The surface that the binder covered was a patch of helix, strand and loop on a HicA family toxin from an addiction module, offering a mix of charged side chains, nonpolar ones and exposed backbone. The binder was a nanobody of 114 residues. Every structure and binding effect described here was computed, and none was measured.

Target sequence: MPVSGKEFCRVLSQNGWYLARVSGSHHIYKHEDLNKIATIPIHGSRDLRYGTYKKLLKDTGLTEDDF

Starting nanobody sequence: QVQLVETGGGLVQPGGSLRLSCTASGFTSKLNFLTWYRQAPGKQRELVAVISYGSNLINYTDSVRGRFTISRDNTKNMVYLQMNSLKPEDTAVYYCNVRGNDSWGQGTQVTVSS

The two are predicted to dock like this:
Amino acid sequence: MPVSGKEFCRVLSQNGWYLARVSGSHHIYKHEDLNKIATIPIHGSRDLRYGTYKKLLKDTGLTEDDF
Amino acid sequence: QVQLVETGGGLVQPGGSLRLSCTASGFTSKLNFLTWYRQAPGKQRELVAVISYGSNLINYTDSVRGRFTISRDNTKNMVYLQMNSLKPEDTAVYYCNVRGNDSWGQGTQVTVSS
């Protein structure tokens, strides 16, 4: 079940990802150990679109039960 | 607090292999990123390898890339480190842990010596 970009970022921060910069509505997170970035769209409290949510789970290593 | 128990270390000649195991317990939610670290005498603990819950994100420090393989078994709550082509510079105490956990196991000593 999709969550908001804000909630996604909150859980990212609990899992070794940190906010590196903000570009418009996009919050760019980095993971020091993985040497990877993830870009999270933030649109208020609006839930992420399903496809974006699933792609972000894959790209960040988080799973549905993290939420 | 998550409890970590490392095993599988030993004394091996250069070019040899070892397989380290780590068993995790005491957690209340799944362990997303499991990481092997190592610490040689007089040095800071350093990252060796990291693996995500689904094993779809994996990274290694450059000095071990191509020689070490991290894997995990979520049904047994174990993480492994297969170490091949061992070199004297790999000599260290090896630890596993999860981000945010301040409790460390005793580690397992790996000694690579001719």

Residues are numbered sequentially along each chain, not by an antibody scheme. In the starting model, the binder's CDR1 lay against target N15, L34 and the stretch from T63 to D66. CDR2 covered target D33, L34, K36 and the region from K58 to G61, while CDR3 reached G16 and D33. Each mutant was made from, and compared with, the best design so far, called the working design.

Introducing R to H at position 99, in CDR3, raised the predicted affinity for the target. The arginine had touched target G16 and formed a salt bridge with D33. Histidine gave up that bridge but rested against N15 and G16 and hydrogen bonded to the G16 backbone, suggesting that a compact ring suited this spot better than a long charged chain. This mutant became the working design.

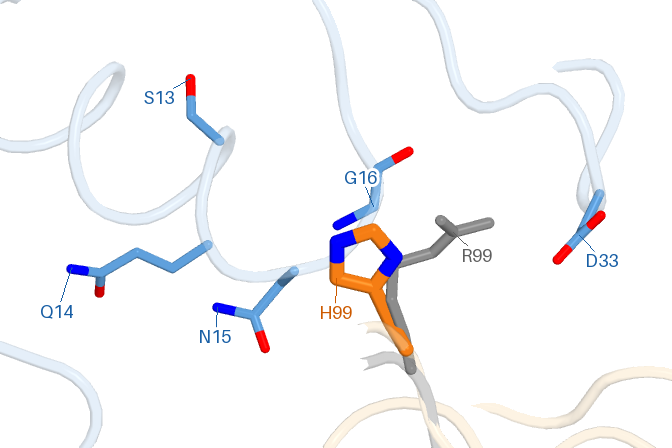
R to H at position 99 near target N15, G16 and D33, with the old side chain gray, the new one orange and target residues blue. In every panel, a dashed line is a polar contact in that particular model; some don't hold up in repeat predictions, and the text doesn't count them.

With N to K at position 32 and H to R at position 99 introduced together, predicted affinity fell. In CDR1, lysine traded hydrogen bonds to target N15 and D66 for a salt bridge with D66, while the restored arginine only grazed G16. The binder's K30 also lost its bonds to T63 and D66. Neither substitution could be blamed alone, and both were dropped.

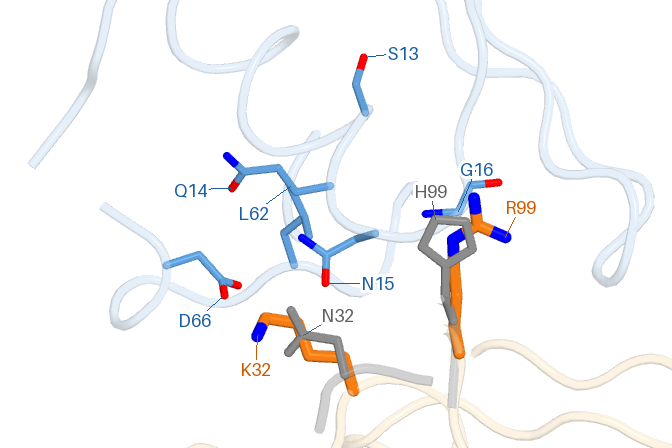
N to K at position 32 and H to R at position 99, with target N15, G16 and D66.

The mutant carrying V to P at position 50, in CDR2, underperformed the working design in predicted binding. Proline touched target D33 and L34 just as valine had, but the binder's L57 lost contact with target K36. Proline's rigid ring may have disturbed the local backbone, and valine stayed.

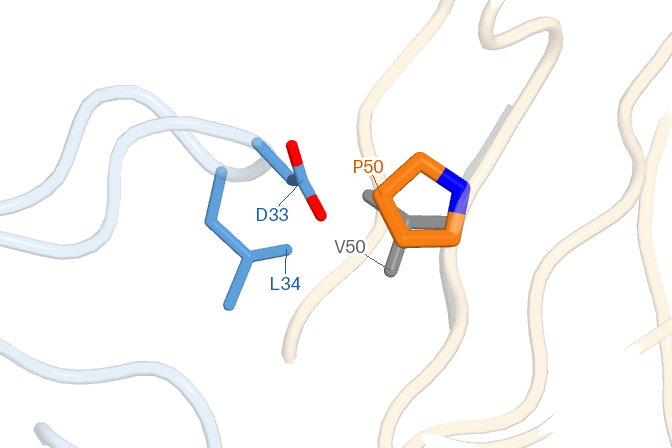
V to P at position 50, beside target D33 and L34.

The next substitution was N to K at position 59, in CDR2, and the computed verdict was strongly destabilizing for binding. Lysine still touched target L34 but lost the asparagine's hydrogen bond to the D33 backbone. A new bond from binder H99 to target E32 did not compensate. The short amide probably had the reach that this backbone contact required.

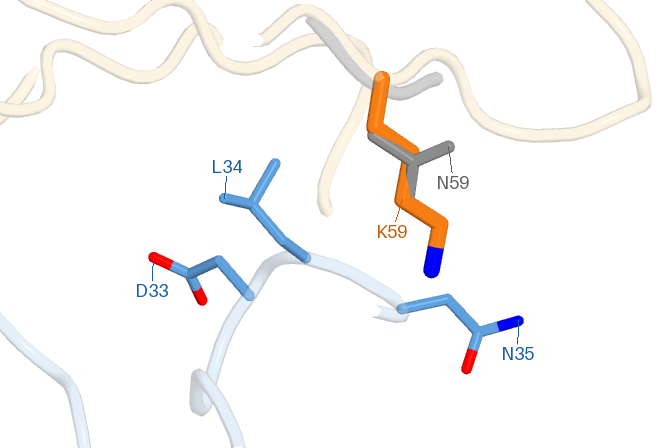
N to K at position 59, with target D33, L34 and N35.

With Y in place of L at position 57, also in CDR2, predicted engagement with the target faded sharply. Leucine had nestled among target L34, K36, T60 and G61. The tyrosine mutant could not be placed on the target with any confidence, so its contacts were unknown, and crowding by the larger ring was only a plausible guess.

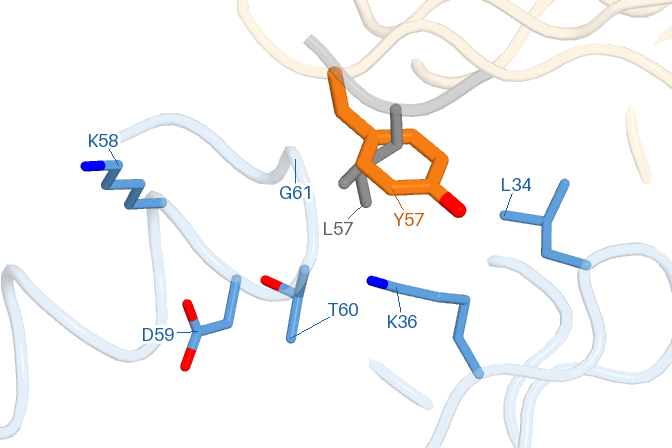
L to Y at position 57, with target L34, K36, T60 and G61.

Introducing N to R at position 32 greatly lowered the predicted affinity. Arginine lay against target N15 and formed a salt bridge with D66, but the asparagine's hydrogen bonds to both were gone, and binder K30 slipped off D65. As with lysine earlier, pairing a long positive side chain with D66 from this position brought no advantage.

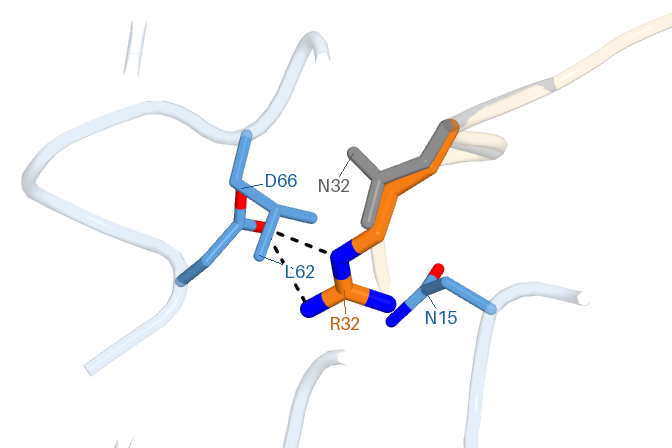
N to R at position 32, near target N15, L62 and D66.

With Y to R at position 53 introduced into CDR2, predicted affinity rose. Tyrosine had only brushed target T63, whereas arginine lay against it, hydrogen bonded to it and formed a salt bridge with D66. Binder N32 gained a bond to the target's G61 backbone, although K30 lost its hold on T63 and D65. Position 53 seemed well placed to serve this polar, acidic edge, and the mutant became the working design.

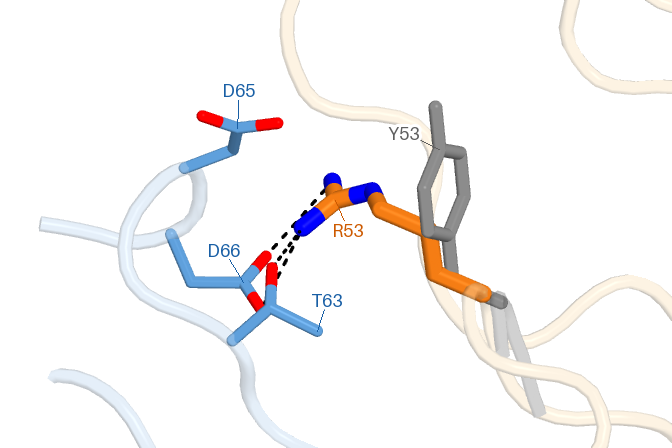
Y to R at position 53, with target T63, D65 and D66.

The mutant carrying R to G at position 53 fell far short of that design in predicted binding. Glycine lost the bonds to target T63 and D66 and made only faint contact with G61. Binder F33 and S52 settled against G61, but N32 lost its hydrogen bond there. The polar contacts from position 53 were evidently worth keeping.

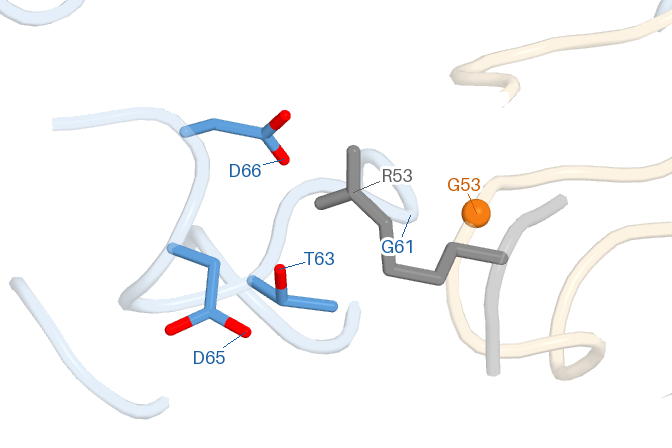
R to G at position 53, with target G61, T63, D65 and D66.

For N to H at position 56, in CDR2, the prediction was a large destabilization of binding. Histidine kept the asparagine's hydrogen bond to the backbone of target K58 and added contact with K58 and G61. These contacts did not explain the loss, a reminder that touching more of the target need not improve a design.

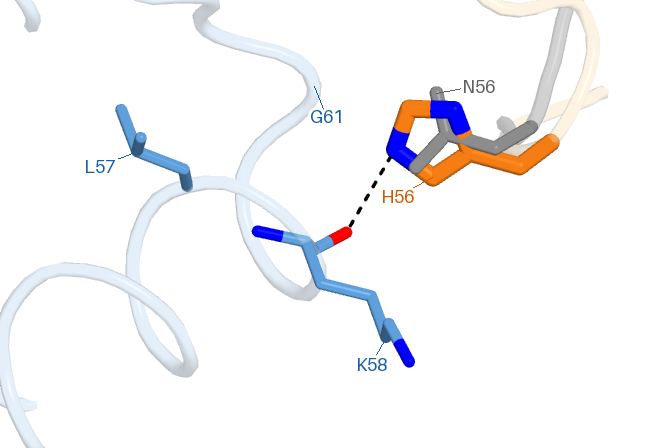
N to H at position 56, with target L57, K58 and G61.

When N to D at position 32 was combined with F to P at position 33, in CDR1, expected engagement weakened greatly. Aspartate lost the hydrogen bonds to target G61 and D66 and put a negative charge close to D66. Proline still touched N15, H31 and L34, as phenylalanine had. Charge repulsion was a likely contributor, but its effect could not be separated from the proline's.

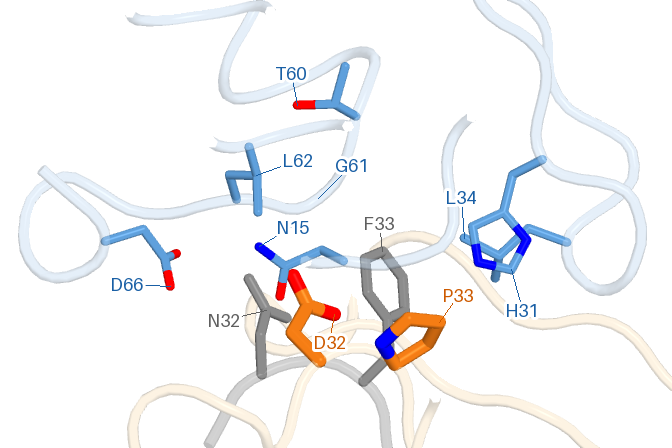
N to D at position 32 and F to P at position 33, with target N15, H31, L34 and D66.

Introducing L to G at position 57 cut the predicted affinity severely. Where leucine had fitted against target L34, K36, T60 and G61, glycine hardly reached L34 and K36. Removing the side chain presumably left this largely nonpolar hollow unfilled.

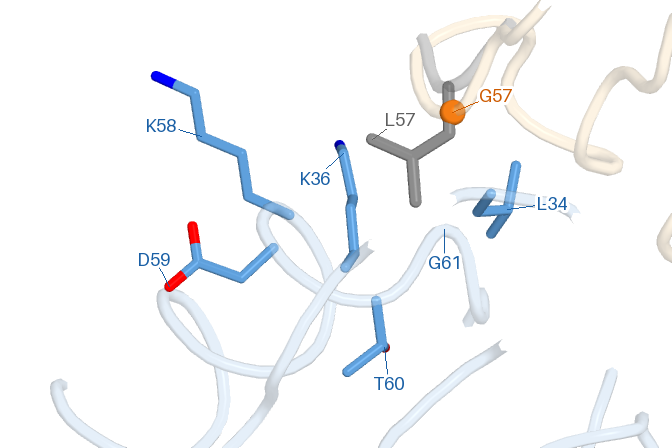
L to G at position 57, with target L34, K36, T60 and G61.

With N to D at position 56 introduced, predicted affinity fell. Aspartate lost the hydrogen bond to the target's K58 backbone and found no lasting contact, and binder R53 sat less closely against T63. An asparagine side chain can donate a hydrogen bond to a backbone carbonyl and aspartate cannot, which may explain this loss, though not the one with histidine.

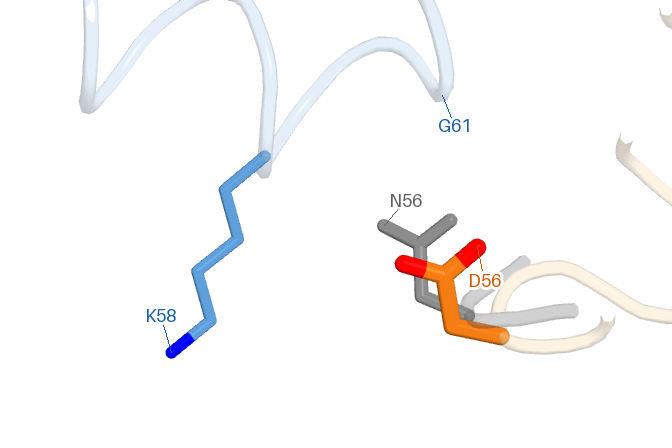
N to D at position 56, near target K58 and G61.

The mutant carrying R to N at position 53 and H to Y at position 99 outperformed the working design in predicted binding. N53 gave up target T63 and the salt bridge, but hydrogen bonded to D66 and, backbone to backbone, to G61. Y99 kept the contacts with N15 and G16, extended to H31 and hydrogen bonded to D33.

CDR1 adjusted too: K30 regained a salt bridge with target D66, and the F33 backbone bonded to N15, while N32 left G61 and D66 to rest against N15. The credit could not be divided between the substitutions, and both entered the working design.

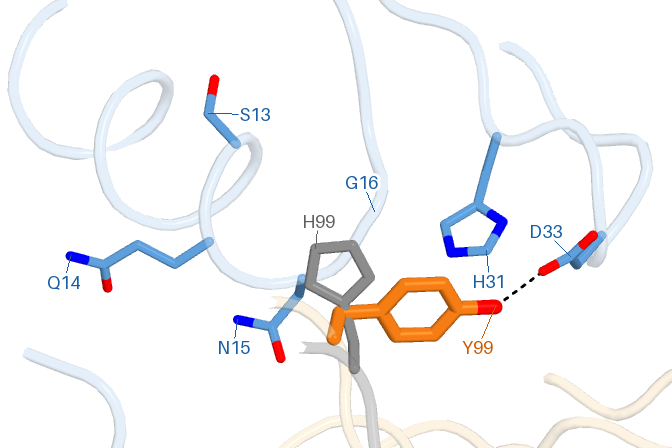
H to Y at position 99, with target N15, G16, H31 and D33.

Next came N to Y at position 53 with G to V at position 54, a pair computed to be destabilizing for binding. Both original residues had made backbone hydrogen bonds with target G61, and N53 had also bonded to D66. Their replacements merely skimmed T63, and binder F33 lost its bond to N15 and its contact with H31 and L62. The added bulk may have pushed CDR2 away from G61, though either substitution could have been responsible.

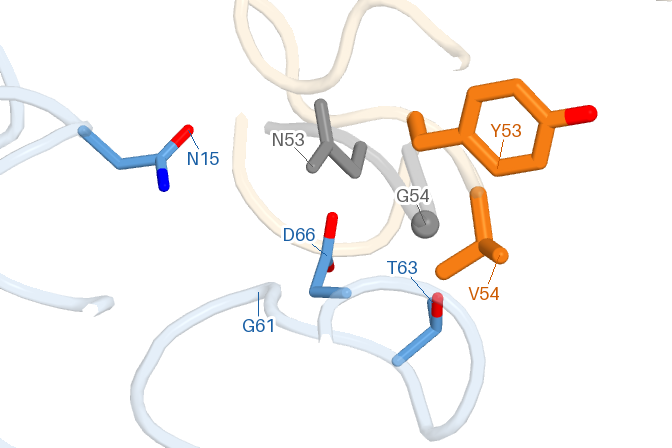
N to Y at position 53 and G to V at position 54, with target G61, T63 and D66.

With W replacing F at position 33, predicted engagement dropped steeply. Tryptophan kept the backbone bond to target N15 and most of the surrounding contacts, exchanging H31 for W17. However, the salt bridge from binder K30 to D66 and the backbone bond from N53 to G61 both disappeared. The larger ring probably fitted only by displacing its neighbors.

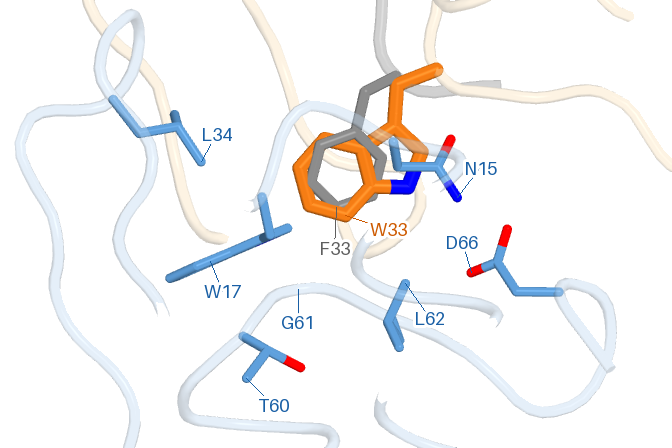
F to W at position 33, with target N15, W17, L34, G61 and L62.

Introducing L to V at position 57 lowered the predicted affinity by a wide margin. Valine still touched target L34, K36 and G61 but no longer reached T60. Binder F33 also lost H31, and N53 its backbone bond to G61. Nonpolar character alone seemed insufficient without leucine's reach.

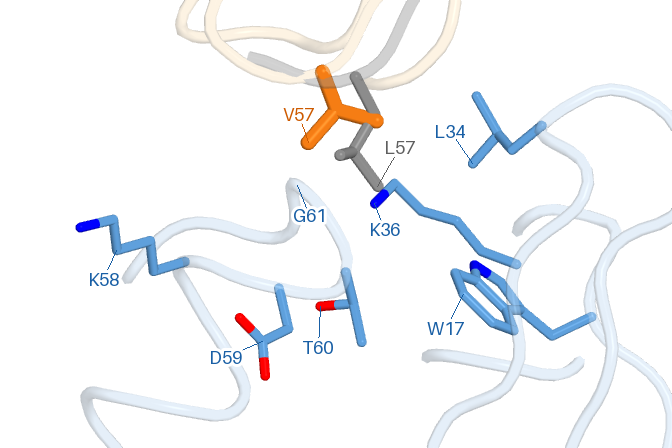
L to V at position 57, with target L34, K36, T60 and G61.

With V to E at position 50 introduced, predicted affinity fell steeply. Valine had rested against target D33 and L34, and the mutant yielded no reliable model of the complex. A negative charge beside an aspartate and a leucine would be expected to fit poorly, but there were no contacts to confirm this.

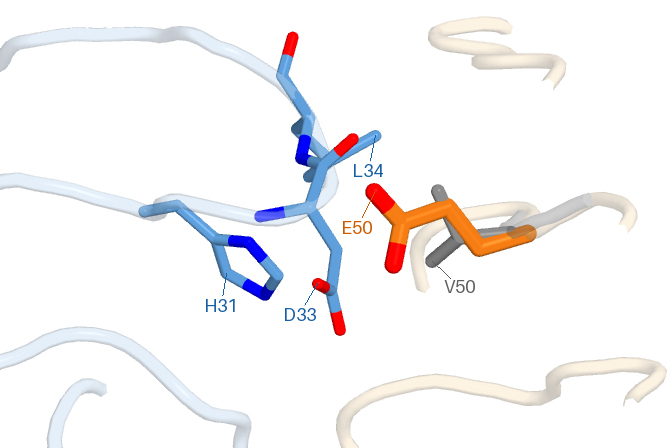
V to E at position 50, laid onto the earlier design's pose, with target H31, D33 and L34.

The mutant carrying N to D at position 32 and L to I at position 57 was predicted to bind far less well than the working design. Aspartate lost the contact with target N15 and again brought like charges together at D66. Isoleucine touched the same residues as leucine. Repulsion was the more visible fault, but the pairing left isoleucine's own effect unknown.

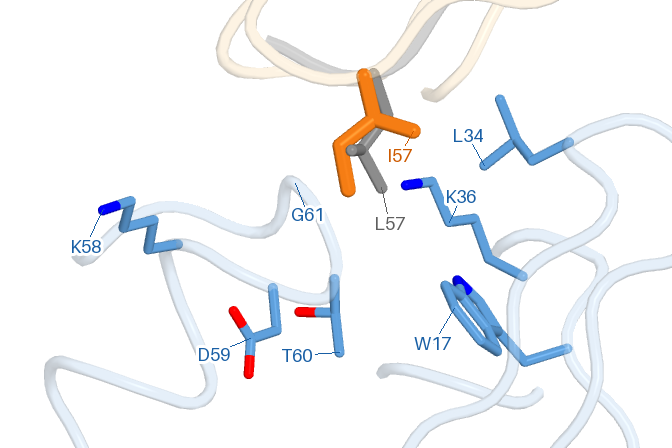
L to I at position 57, with target L34, K36, T60 and G61.

For V to I at position 50, the computed verdict was strongly destabilizing for binding. Isoleucine touched target D33 and L34 as valine had, while binder K30 lost its salt bridge with D66. The local contacts did not account for so large an effect from a single added carbon.

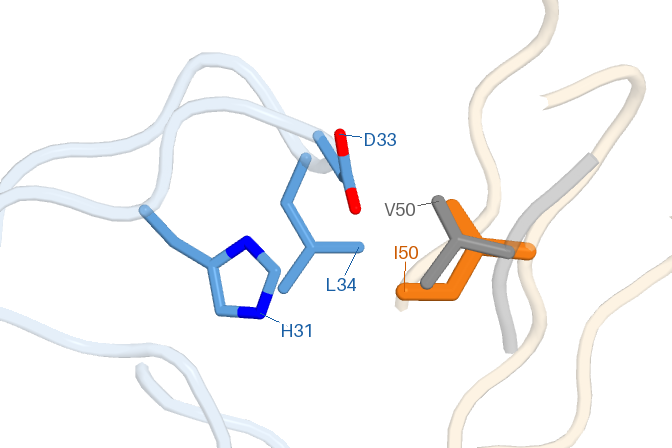
V to I at position 50, with target H31, D33 and L34.

The best design overall was the one that had acquired N53 and Y99 together. It differed from the start only by Y to N at position 53 and R to Y at position 99, yet its predicted binding was far better and its interface was modelled with confidence.

Final nanobody sequence: QVQLVETGGGLVQPGGSLRLSCTASGFTSKLNFLTWYRQAPGKQRELVAVISNGSNLINYTDSVRGRFTISRDNTKNMVYLQMNSLKPEDTAVYYCNVYGNDSWGQGTQVTVSS

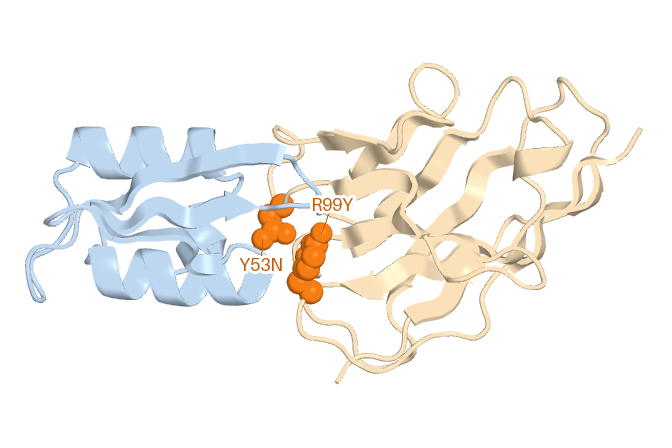
The whole final complex, with the target pale blue, the binder pale orange and the side chains that differ from the start as orange spheres.

The predictions favored a closely fitted nonpolar center around target L34: binder F33 reaching N15, H31, G61 and L62, V50 beside D33, and L57 extending to K36, T60 and G61. Around it, they favored small neutral residues that bonded to the target's backbone, with N53 and G54 at G61, N56 at K58 and N59 at D33. Position 99 did best with a polar ring against target N15 and G16. The acidic edge at D66 was best served by a hydrogen bond donor at position 53, accompanied in the final design by K30, with asparagine retained at position 32.

The predictions argued against changing size or shape at binder positions 33, 50 and 57, replacing the asparagines at 56 and 59, or removing the side chain at 53. They also disfavored charge at position 32, although only arginine was tried there alone. A new salt bridge did not guarantee a gain: arginine reached target D66 from both positions 32 and 53, but improved predicted binding only from 53.